# Fitting a helical minibinder to the strands and loops of TsaM1

A protein surface that mixes hydrocarbon with charge poses two chemical problems at once. A binder must cover the nonpolar side chains closely, yet give a new partner to any polar group it takes out of water. The site considered here, on the toluene-4-sulfonate monooxygenase system iron-sulfur subunit TsaM1 from Xenorhabdus, presented such a mixture: strands bearing isoleucine, valine and tyrosine, bordered by loops carrying lysine and arginine.

Target sequence, possibly one domain of the protein: MGVKQINYSGALLINFPAENERVVVYVENNKIIALNDKCPHRGGPIHLCKKHADGTLECLWHGNIIKKPAMSKNISAIYYRSTGKVILVSVTKMDREWPVKTIS

Starting binder, 84 residues: SEPWEELARAFERVAREVLEELRREPDPEAKREIRENARQIARKIALGLRRMGRGEEAAEIARRFLEVLESDPAFRRAGAEPAQ

Backbone model:
Amino acid sequence: MGVKQINYSGALLINFPAENERVVVYVENNKIIALNDKCPHRGGPIHLCKKHADGTLECLWHGNIIKKPAMSKNISAIYYRSTGKVILVSVTKMDREWPVKTIS
Amino acid sequence: SEPWEELARAFERVAREVLEELRREPDPEAKREIRENARQIARKIALGLRRMGRGEEAAEIARRFLEVLESDPAFRRAGAEPAQ
């Protein structure tokens, strides 16, 4: 459980090593979105999926098609458009590390 | 100091930052999105700590967070027509 503030300059990856979880956070159409980044079949990185014209995602590891990626259970986010900042709230245990990095 | 009290104060600071951002944000839809995300945070605090056996602390932290937000008309009116 904790709070972090990040200057938004692109999609964010958040790792939860103890929970073996990964979250991708990004802003789209003025909405902040926090998705579970692990493909439900085999845990492949959703943020690297091939986007098809029909809006579906193709997992790069095994080619599975993902129609609706899952929202994160571990992260909530608020985007402050006026300052370009994102507030990240983790609901994991208080002593858990959850490093954040920007996807380049 | 107590880790729970420190966490509660951290969330109260977040609530005050949300209110500041709502005052700066001109777009009604963006205001509504901020409000909805803030309310979702309160729900996740309550559920997350409850899963860890800390339901009483979770309820108190979520209550204090929401009290800061909901006591301000800017939060309650986020995204409403200004000429009402």

None of these binders was made or assayed; every structure and binding effect is a prediction.

The starting binder met the target mainly through helices 1 and 2. Each candidate was made by editing the best design so far, called the reference, and was compared with it. All edits were in the binder.

## Helix 1 and the following loop

The first candidate carried E17V, replacing a helix 1 glutamate that lay against target Y80. It was a far poorer predicted binder, and no reliable bound arrangement emerged. Valine has no polar tip and its branched side chain suits helices poorly, either of which may have mattered.

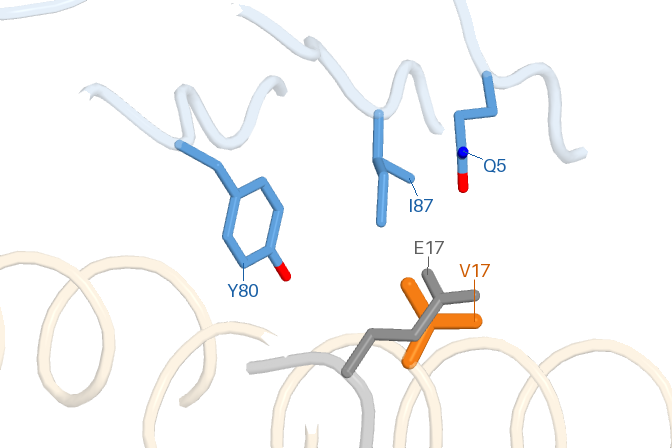
E17V near target Q5, Y80 and I87, with the old side chain gray, the new one orange and target residues blue. Dashes in these pictures mark polar contacts in a single prediction; the text counts only contacts that most of the models share.

E17D shortened the same glutamate beside target Y80 by one methylene, keeping its charge. This gave a better predicted binder, which became the reference. D17 only grazed Y80, and binder V18 lost its packing on that ring, so added contact did not explain the gain. The shorter, less flexible acid may simply have been easier to accommodate.

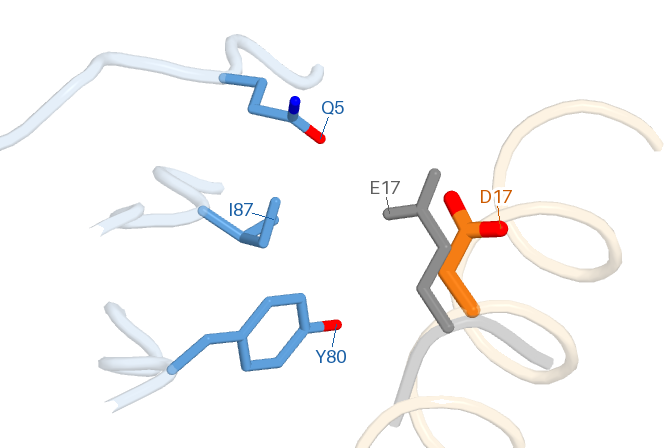
E17D with target Q5, Y80 and I87.

In the loop after helix 1, E25K reversed the charge of a residue that formed a salt bridge with target R81. The candidate was a much poorer predicted binder, with no dependable placement on the target. Lysine probably turned an attraction to the arginine into a repulsion.

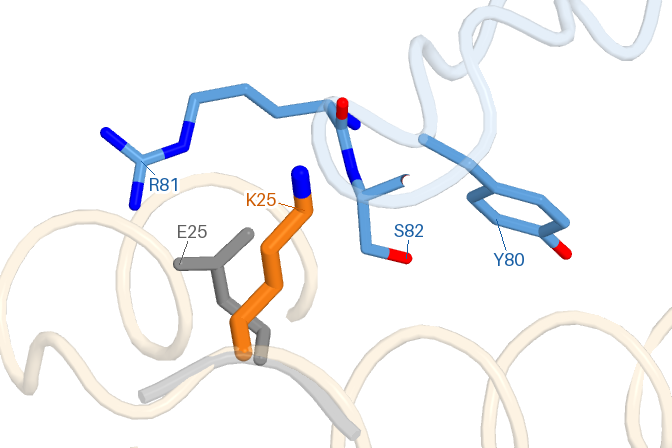
E25K, laid onto the reference's pose, with target Y80, R81 and S82.

## Helix 3 and the middle of helix 2

E60R reversed a charge in helix 3, where the glutamate had no persistent contact with the target. Predicted binding was essentially unchanged, and the reference stood. The arginine found no partner either, suggesting that charge mattered little this far from the site.

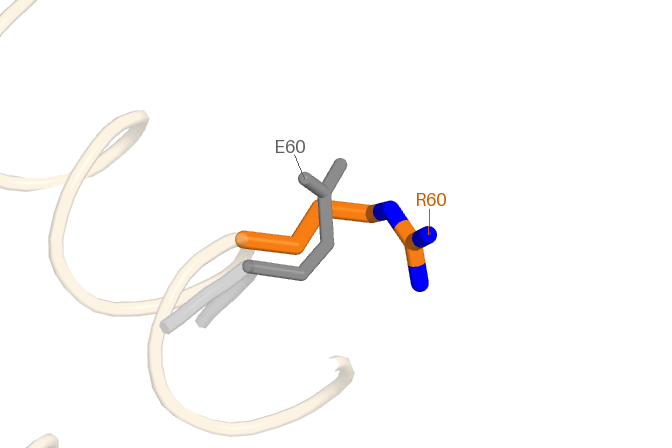
E60R, with no target residue close enough to draw.

N37D converted a helix 2 amide, packed against target I78, into an acid of nearly the same shape. The result was a poorer predicted binder. D37 merely brushed target I32, A77 and I78, and binder I34 lost its packing on I78, although binder D27 and A30 gained contacts with target R81. A carboxylate is harder to strip of water than an amide, a likely cost in this nonpolar spot.

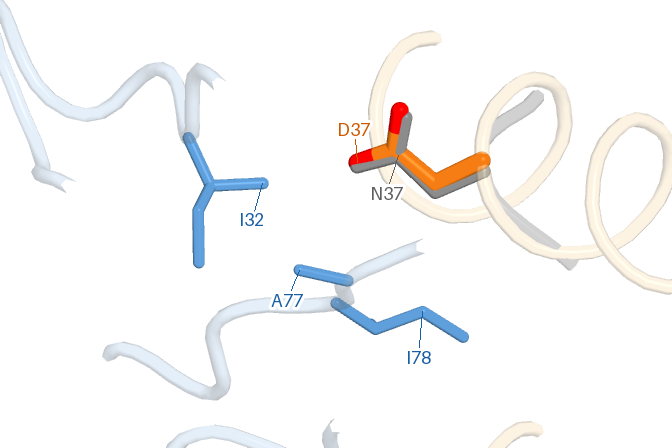
N37D with target I32, A77 and I78.

N37F instead exchanged the asparagine on target I78 for an aromatic ring. This candidate was a far poorer predicted binder. F37 packed on target S76, A77 and I78, but its neighbors paid: binder E33 left target K31, binder I41 left I78, and binder K44 lost its hydrogen bond to the backbone of target S72. The ring may have wedged the helix out of position.

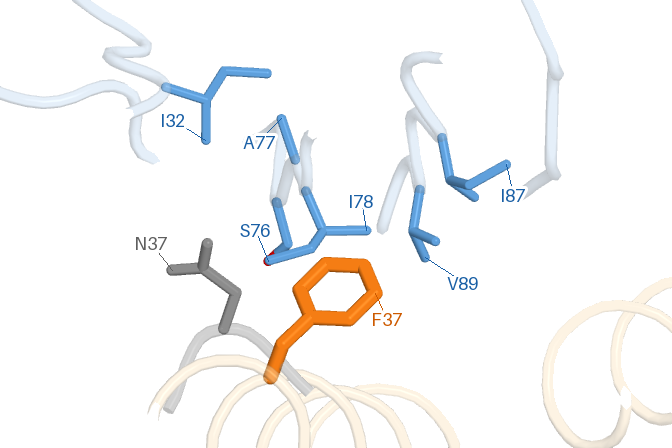
N37F with target I32, S76, A77, I78, I87 and V89.

## The target's K73–S76 segment and the face of helix 1

The next candidate combined E21Q, K44H and F65R. Binder E21 had packed on target Y80 and hydrogen-bonded to target S82, K44 had bonded to the backbone of target S72 and I75, and F65 had no regular target contact. Together the edits made a better predicted binder, and all were carried forward.

Q21 kept the glutamate's contacts, and R65 remained off the interface. H44 lay along target K73 through S76 and against V91, hydrogen-bonding to the K73 backbone and to S76. Helix 1 also shifted its contacts, leaving target M94 as binder P3 met target M1 and binder L7 met V91, while binder D27 paired with target R81. Histidine's ability to pack and hydrogen-bond at once offered a plausible explanation, but no edit was tested alone.

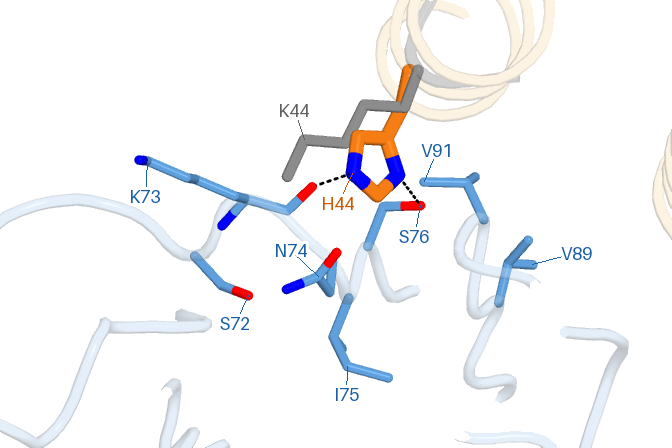
K44H with target S72 through S76, V89 and V91.

A8L enlarged a helix 1 alanine that had no lasting contact with the target. The candidate proved a better predicted binder and became the reference. L8 did not engage the target either, but binder R51 gained a hydrogen bond to target N74. The benefit was presumably indirect, perhaps through packing between the binder's own helices.

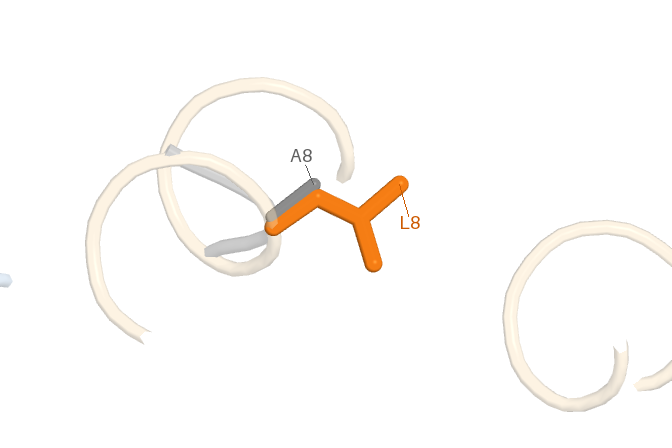
A8L, with no target residue near enough to be shown.

E6A, D17E and E33Q came together. In this reference, binder E6 and E33 formed salt bridges with target R96 and K31, respectively, and D17 both packed on and hydrogen-bonded to target Y80. A far poorer predicted binder resulted. A6 scarcely reached target M1, while E17 and Q33 kept their packing without the polar bonds. The bond from binder R51 to target N74 also disappeared. These losses probably added up, though their shares could not be separated.

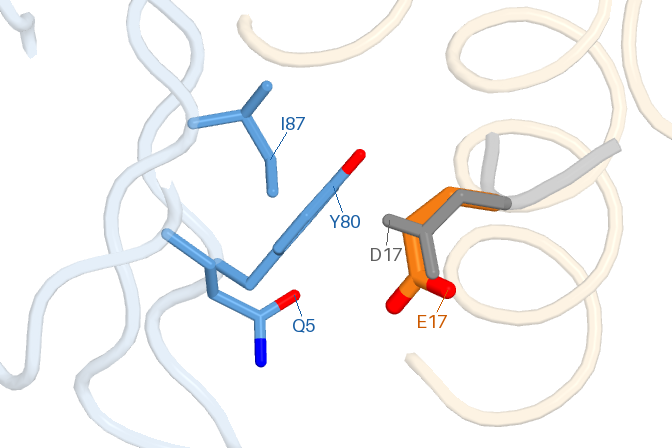
D17E with target Q5, Y80 and I87.

## Around target I78 and Y80, and the margins of the site

E25D shortened the loop glutamate, which now hydrogen-bonded to target S82. The candidate was neither a better nor a poorer predicted binder and was not kept. D25 made only glancing contact with S82, so the bond appeared dispensable. Set beside E25K, this suggested that charge mattered more here than reach.

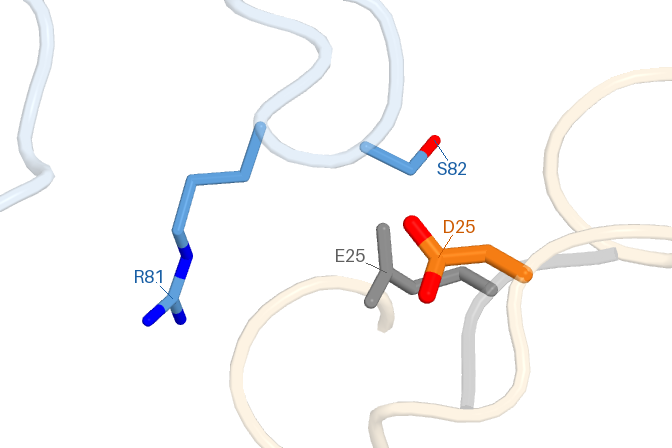
E25D with target R81 and S82.

Another candidate joined L7G, Q21K and I34V. Binder L7 had packed on target M1 and V91, Q21 on target Y80, and I34 on target I78 and Y80. It was a much poorer predicted binder. K21 and V34 retained their partners, whereas G7 hardly touched M1. Glycine removes a nonpolar anchor and loosens a helix, but a new positive charge near target R81 or a looser fit at position 34 could also have contributed.

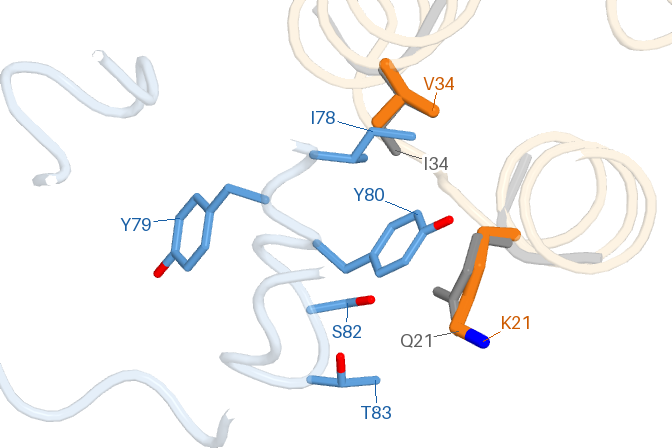
I34V and Q21K with target I78, Y79, Y80, S82 and T83.

R51S replaced the helix 2 arginine that hydrogen-bonded to target N74. This made a comparable predicted binder, leaving the reference in place. S51 had no regular target contact, and binder M52 came away from target M1. The arginine's bond therefore seemed to be worth little, and was unlikely to account for the gain from A8L.

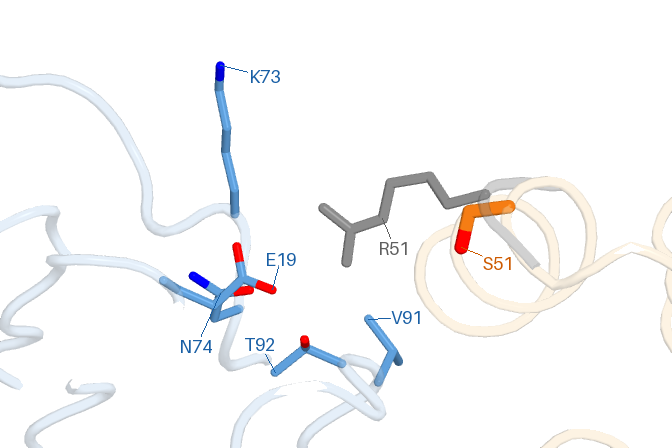
R51S with target E19, K73, N74, V91 and T92.

I34A reduced the isoleucine resting on target I78 and Y80 to a methyl group. The candidate was a far poorer predicted binder and could not be placed on the target with confidence. Alanine likely left unfilled a space that the isoleucine had fitted closely.

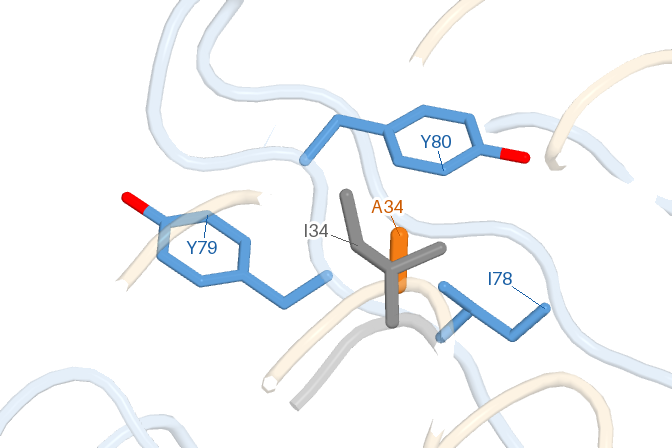
I34A, laid onto the reference's pose, with target I78, Y79 and Y80.

A38D put an acid where alanine had just skimmed target I78. Predicted binding stayed about level, and the edit was not retained. D38 likewise skimmed I78. Elsewhere, binder A10 and F11 gained packing on target V3, and F11 on target V89, while binder P3, L7 and E25 each lost contact with a partner. Unlike at position 37, the charge may have been able to stay in water.

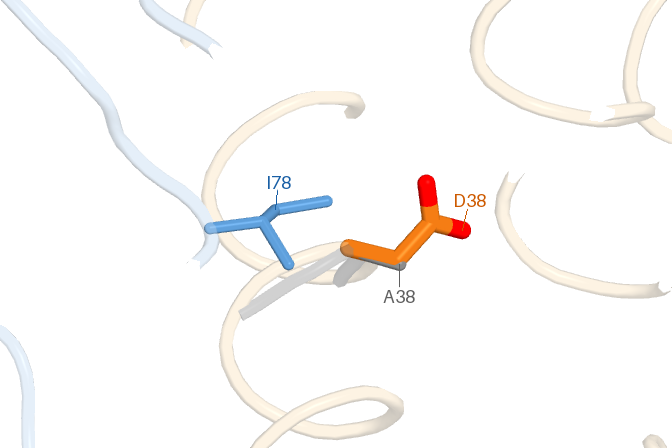
A38D with target I78.

Q21D, N37Q and H44R changed residues that had packed on target Y80, I78 and K73 through S76, respectively. The combination was a far poorer predicted binder. Each replacement nevertheless made a hydrogen bond: D21 to target S82, Q37 to the backbone of target Y79, and R44 to that of target S72 and K73. However, Q37 moved from I78 to target I32, R44 traded the histidine's broad packing for target V91, and binder D17 lost its bond to Y80. The new bonds apparently did not repay the altered fit, though no single edit could be blamed.

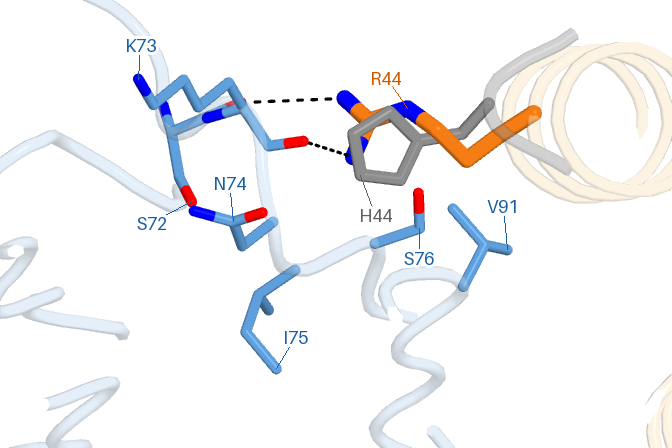
H44R with target S72 through S76 and V91.

I34L replaced the isoleucine on target I78 and Y80 with its isomer. It was a much poorer predicted binder. L34 still packed on both residues, but binder V14 left target V3, and binder D17 and E25 lost their hydrogen bonds to target Y80 and S82. Moving the branch point may have displaced the neighboring helix. With I34A, this pointed to a need for shape as well as nonpolar volume.

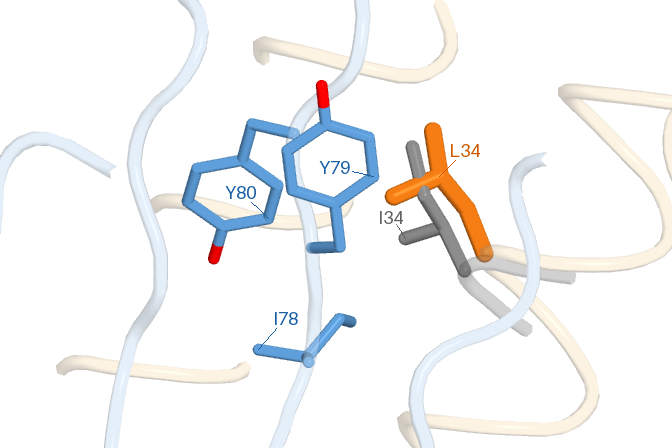
I34L with target I78, Y79 and Y80.

## Helix 2 along the target's strands

R13F, E33T and G48F were applied together. Binder R13 and G48 had only grazed target V3 and V91, respectively, while E33 packed and formed a salt bridge with target K31. The candidate was a poorer predicted binder. F13 packed on target V3 and Q5, and F48 on target M1, V91 and K93, but T33 lost K31 entirely. Contacts from binder V14 to V3, H44 to target S76, and R51 to target N74 also went. Crowding by the rings, the missing salt bridge, or both could have been responsible.

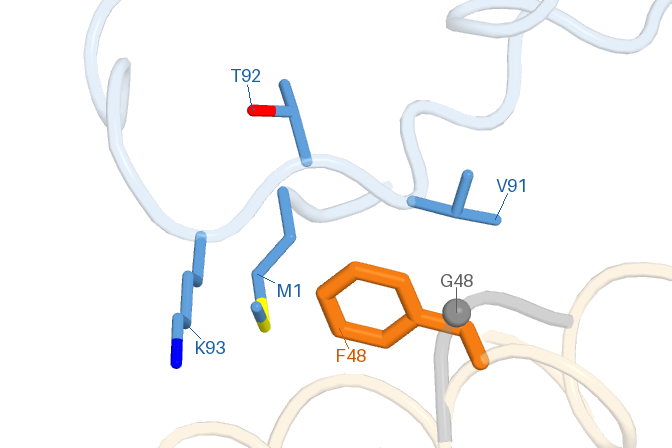
G48F with target M1, V91, T92 and K93.

N37V substituted a small nonpolar side chain for the asparagine against target I78. This produced a far poorer predicted binder with no trustworthy bound structure. Since aspartate and phenylalanine had also lost ground, the position seemed to favor asparagine's particular combination of compact shape and neutral polarity.

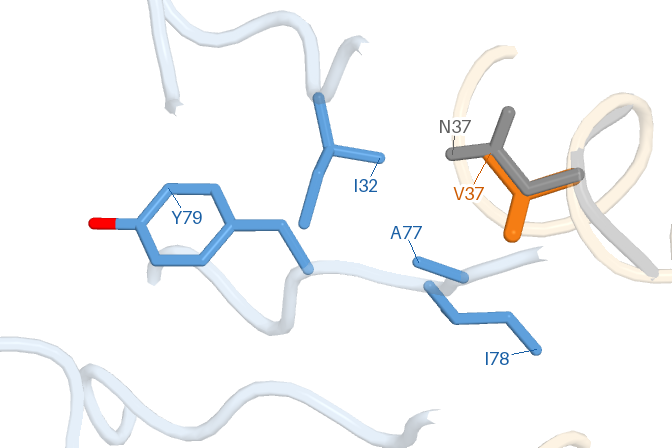
N37V, laid onto the reference's pose, with target I32, A77, I78 and Y79.

I41L changed the branching of a residue packed on target S76, I78 and V89. The candidate was about as good a predicted binder as the reference, which was retained. L41 kept S76 and V89, and although both it and binder I34 lost packing on I78, binder V14 gained packing on target I87. That exchange may have evened out the result.

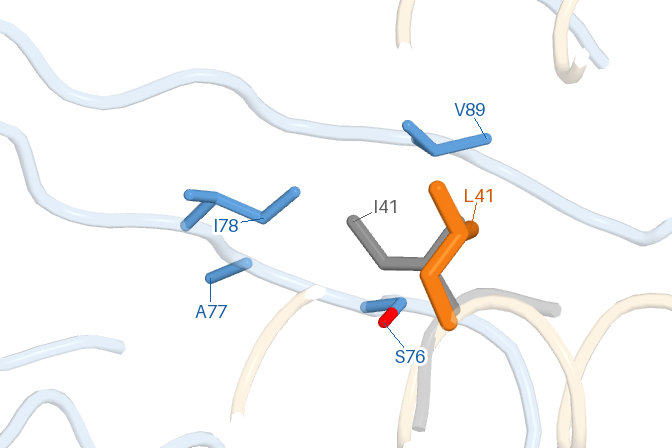
I41L with target S76, A77, I78 and V89.

## What the target wants from a binder

The best design overall was the reference established by A8L, which also carried E17D, E21Q, K44H and F65R. It was a far better predicted binder than the start, and its interface was modelled with confidence.

Final binder: SEPWEELLRAFERVARDVLEQLRREPDPEAKREIRENARQIARHIALGLRRMGRGEEAAEIARRRLEVLESDPAFRRAGAEPAQ

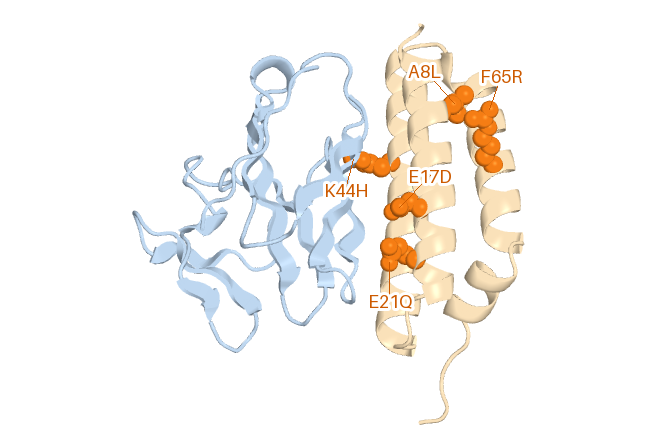
The final complex, with the target pale blue, the binder pale orange and side chains that differ from the start as orange spheres.

The predictions favored a closely fitted center on target I78 and Y80: isoleucine at binder position 34, asparagine at 37, and isoleucine or leucine at 41, reaching target V89. Beside Y80 they favored aspartate at binder 17, and behind the interface, leucine at 8. Glutamine at 21 and histidine at 44, the latter lying along target K73 through S76, were supported only as part of a combined edit.

At the rim, the predictions favored acids facing the target's basic residues. Either glutamate or aspartate served at binder 25, near target R81. Glutamates at binder 6 and 33, paired with target R96 and K31, looked worth keeping, as did binder L7 on target M1 and V91, although these were changed only in combinations. Binder positions 38, 51 and 60 tolerated the replacements tried.

The changes to avoid were valine at binder 17, a positive charge at 25, a smaller or differently branched residue at 34, and a charged or nonpolar replacement at 37. In these models, new contacts at an edited residue were seldom worth disturbing the fit of its neighbors.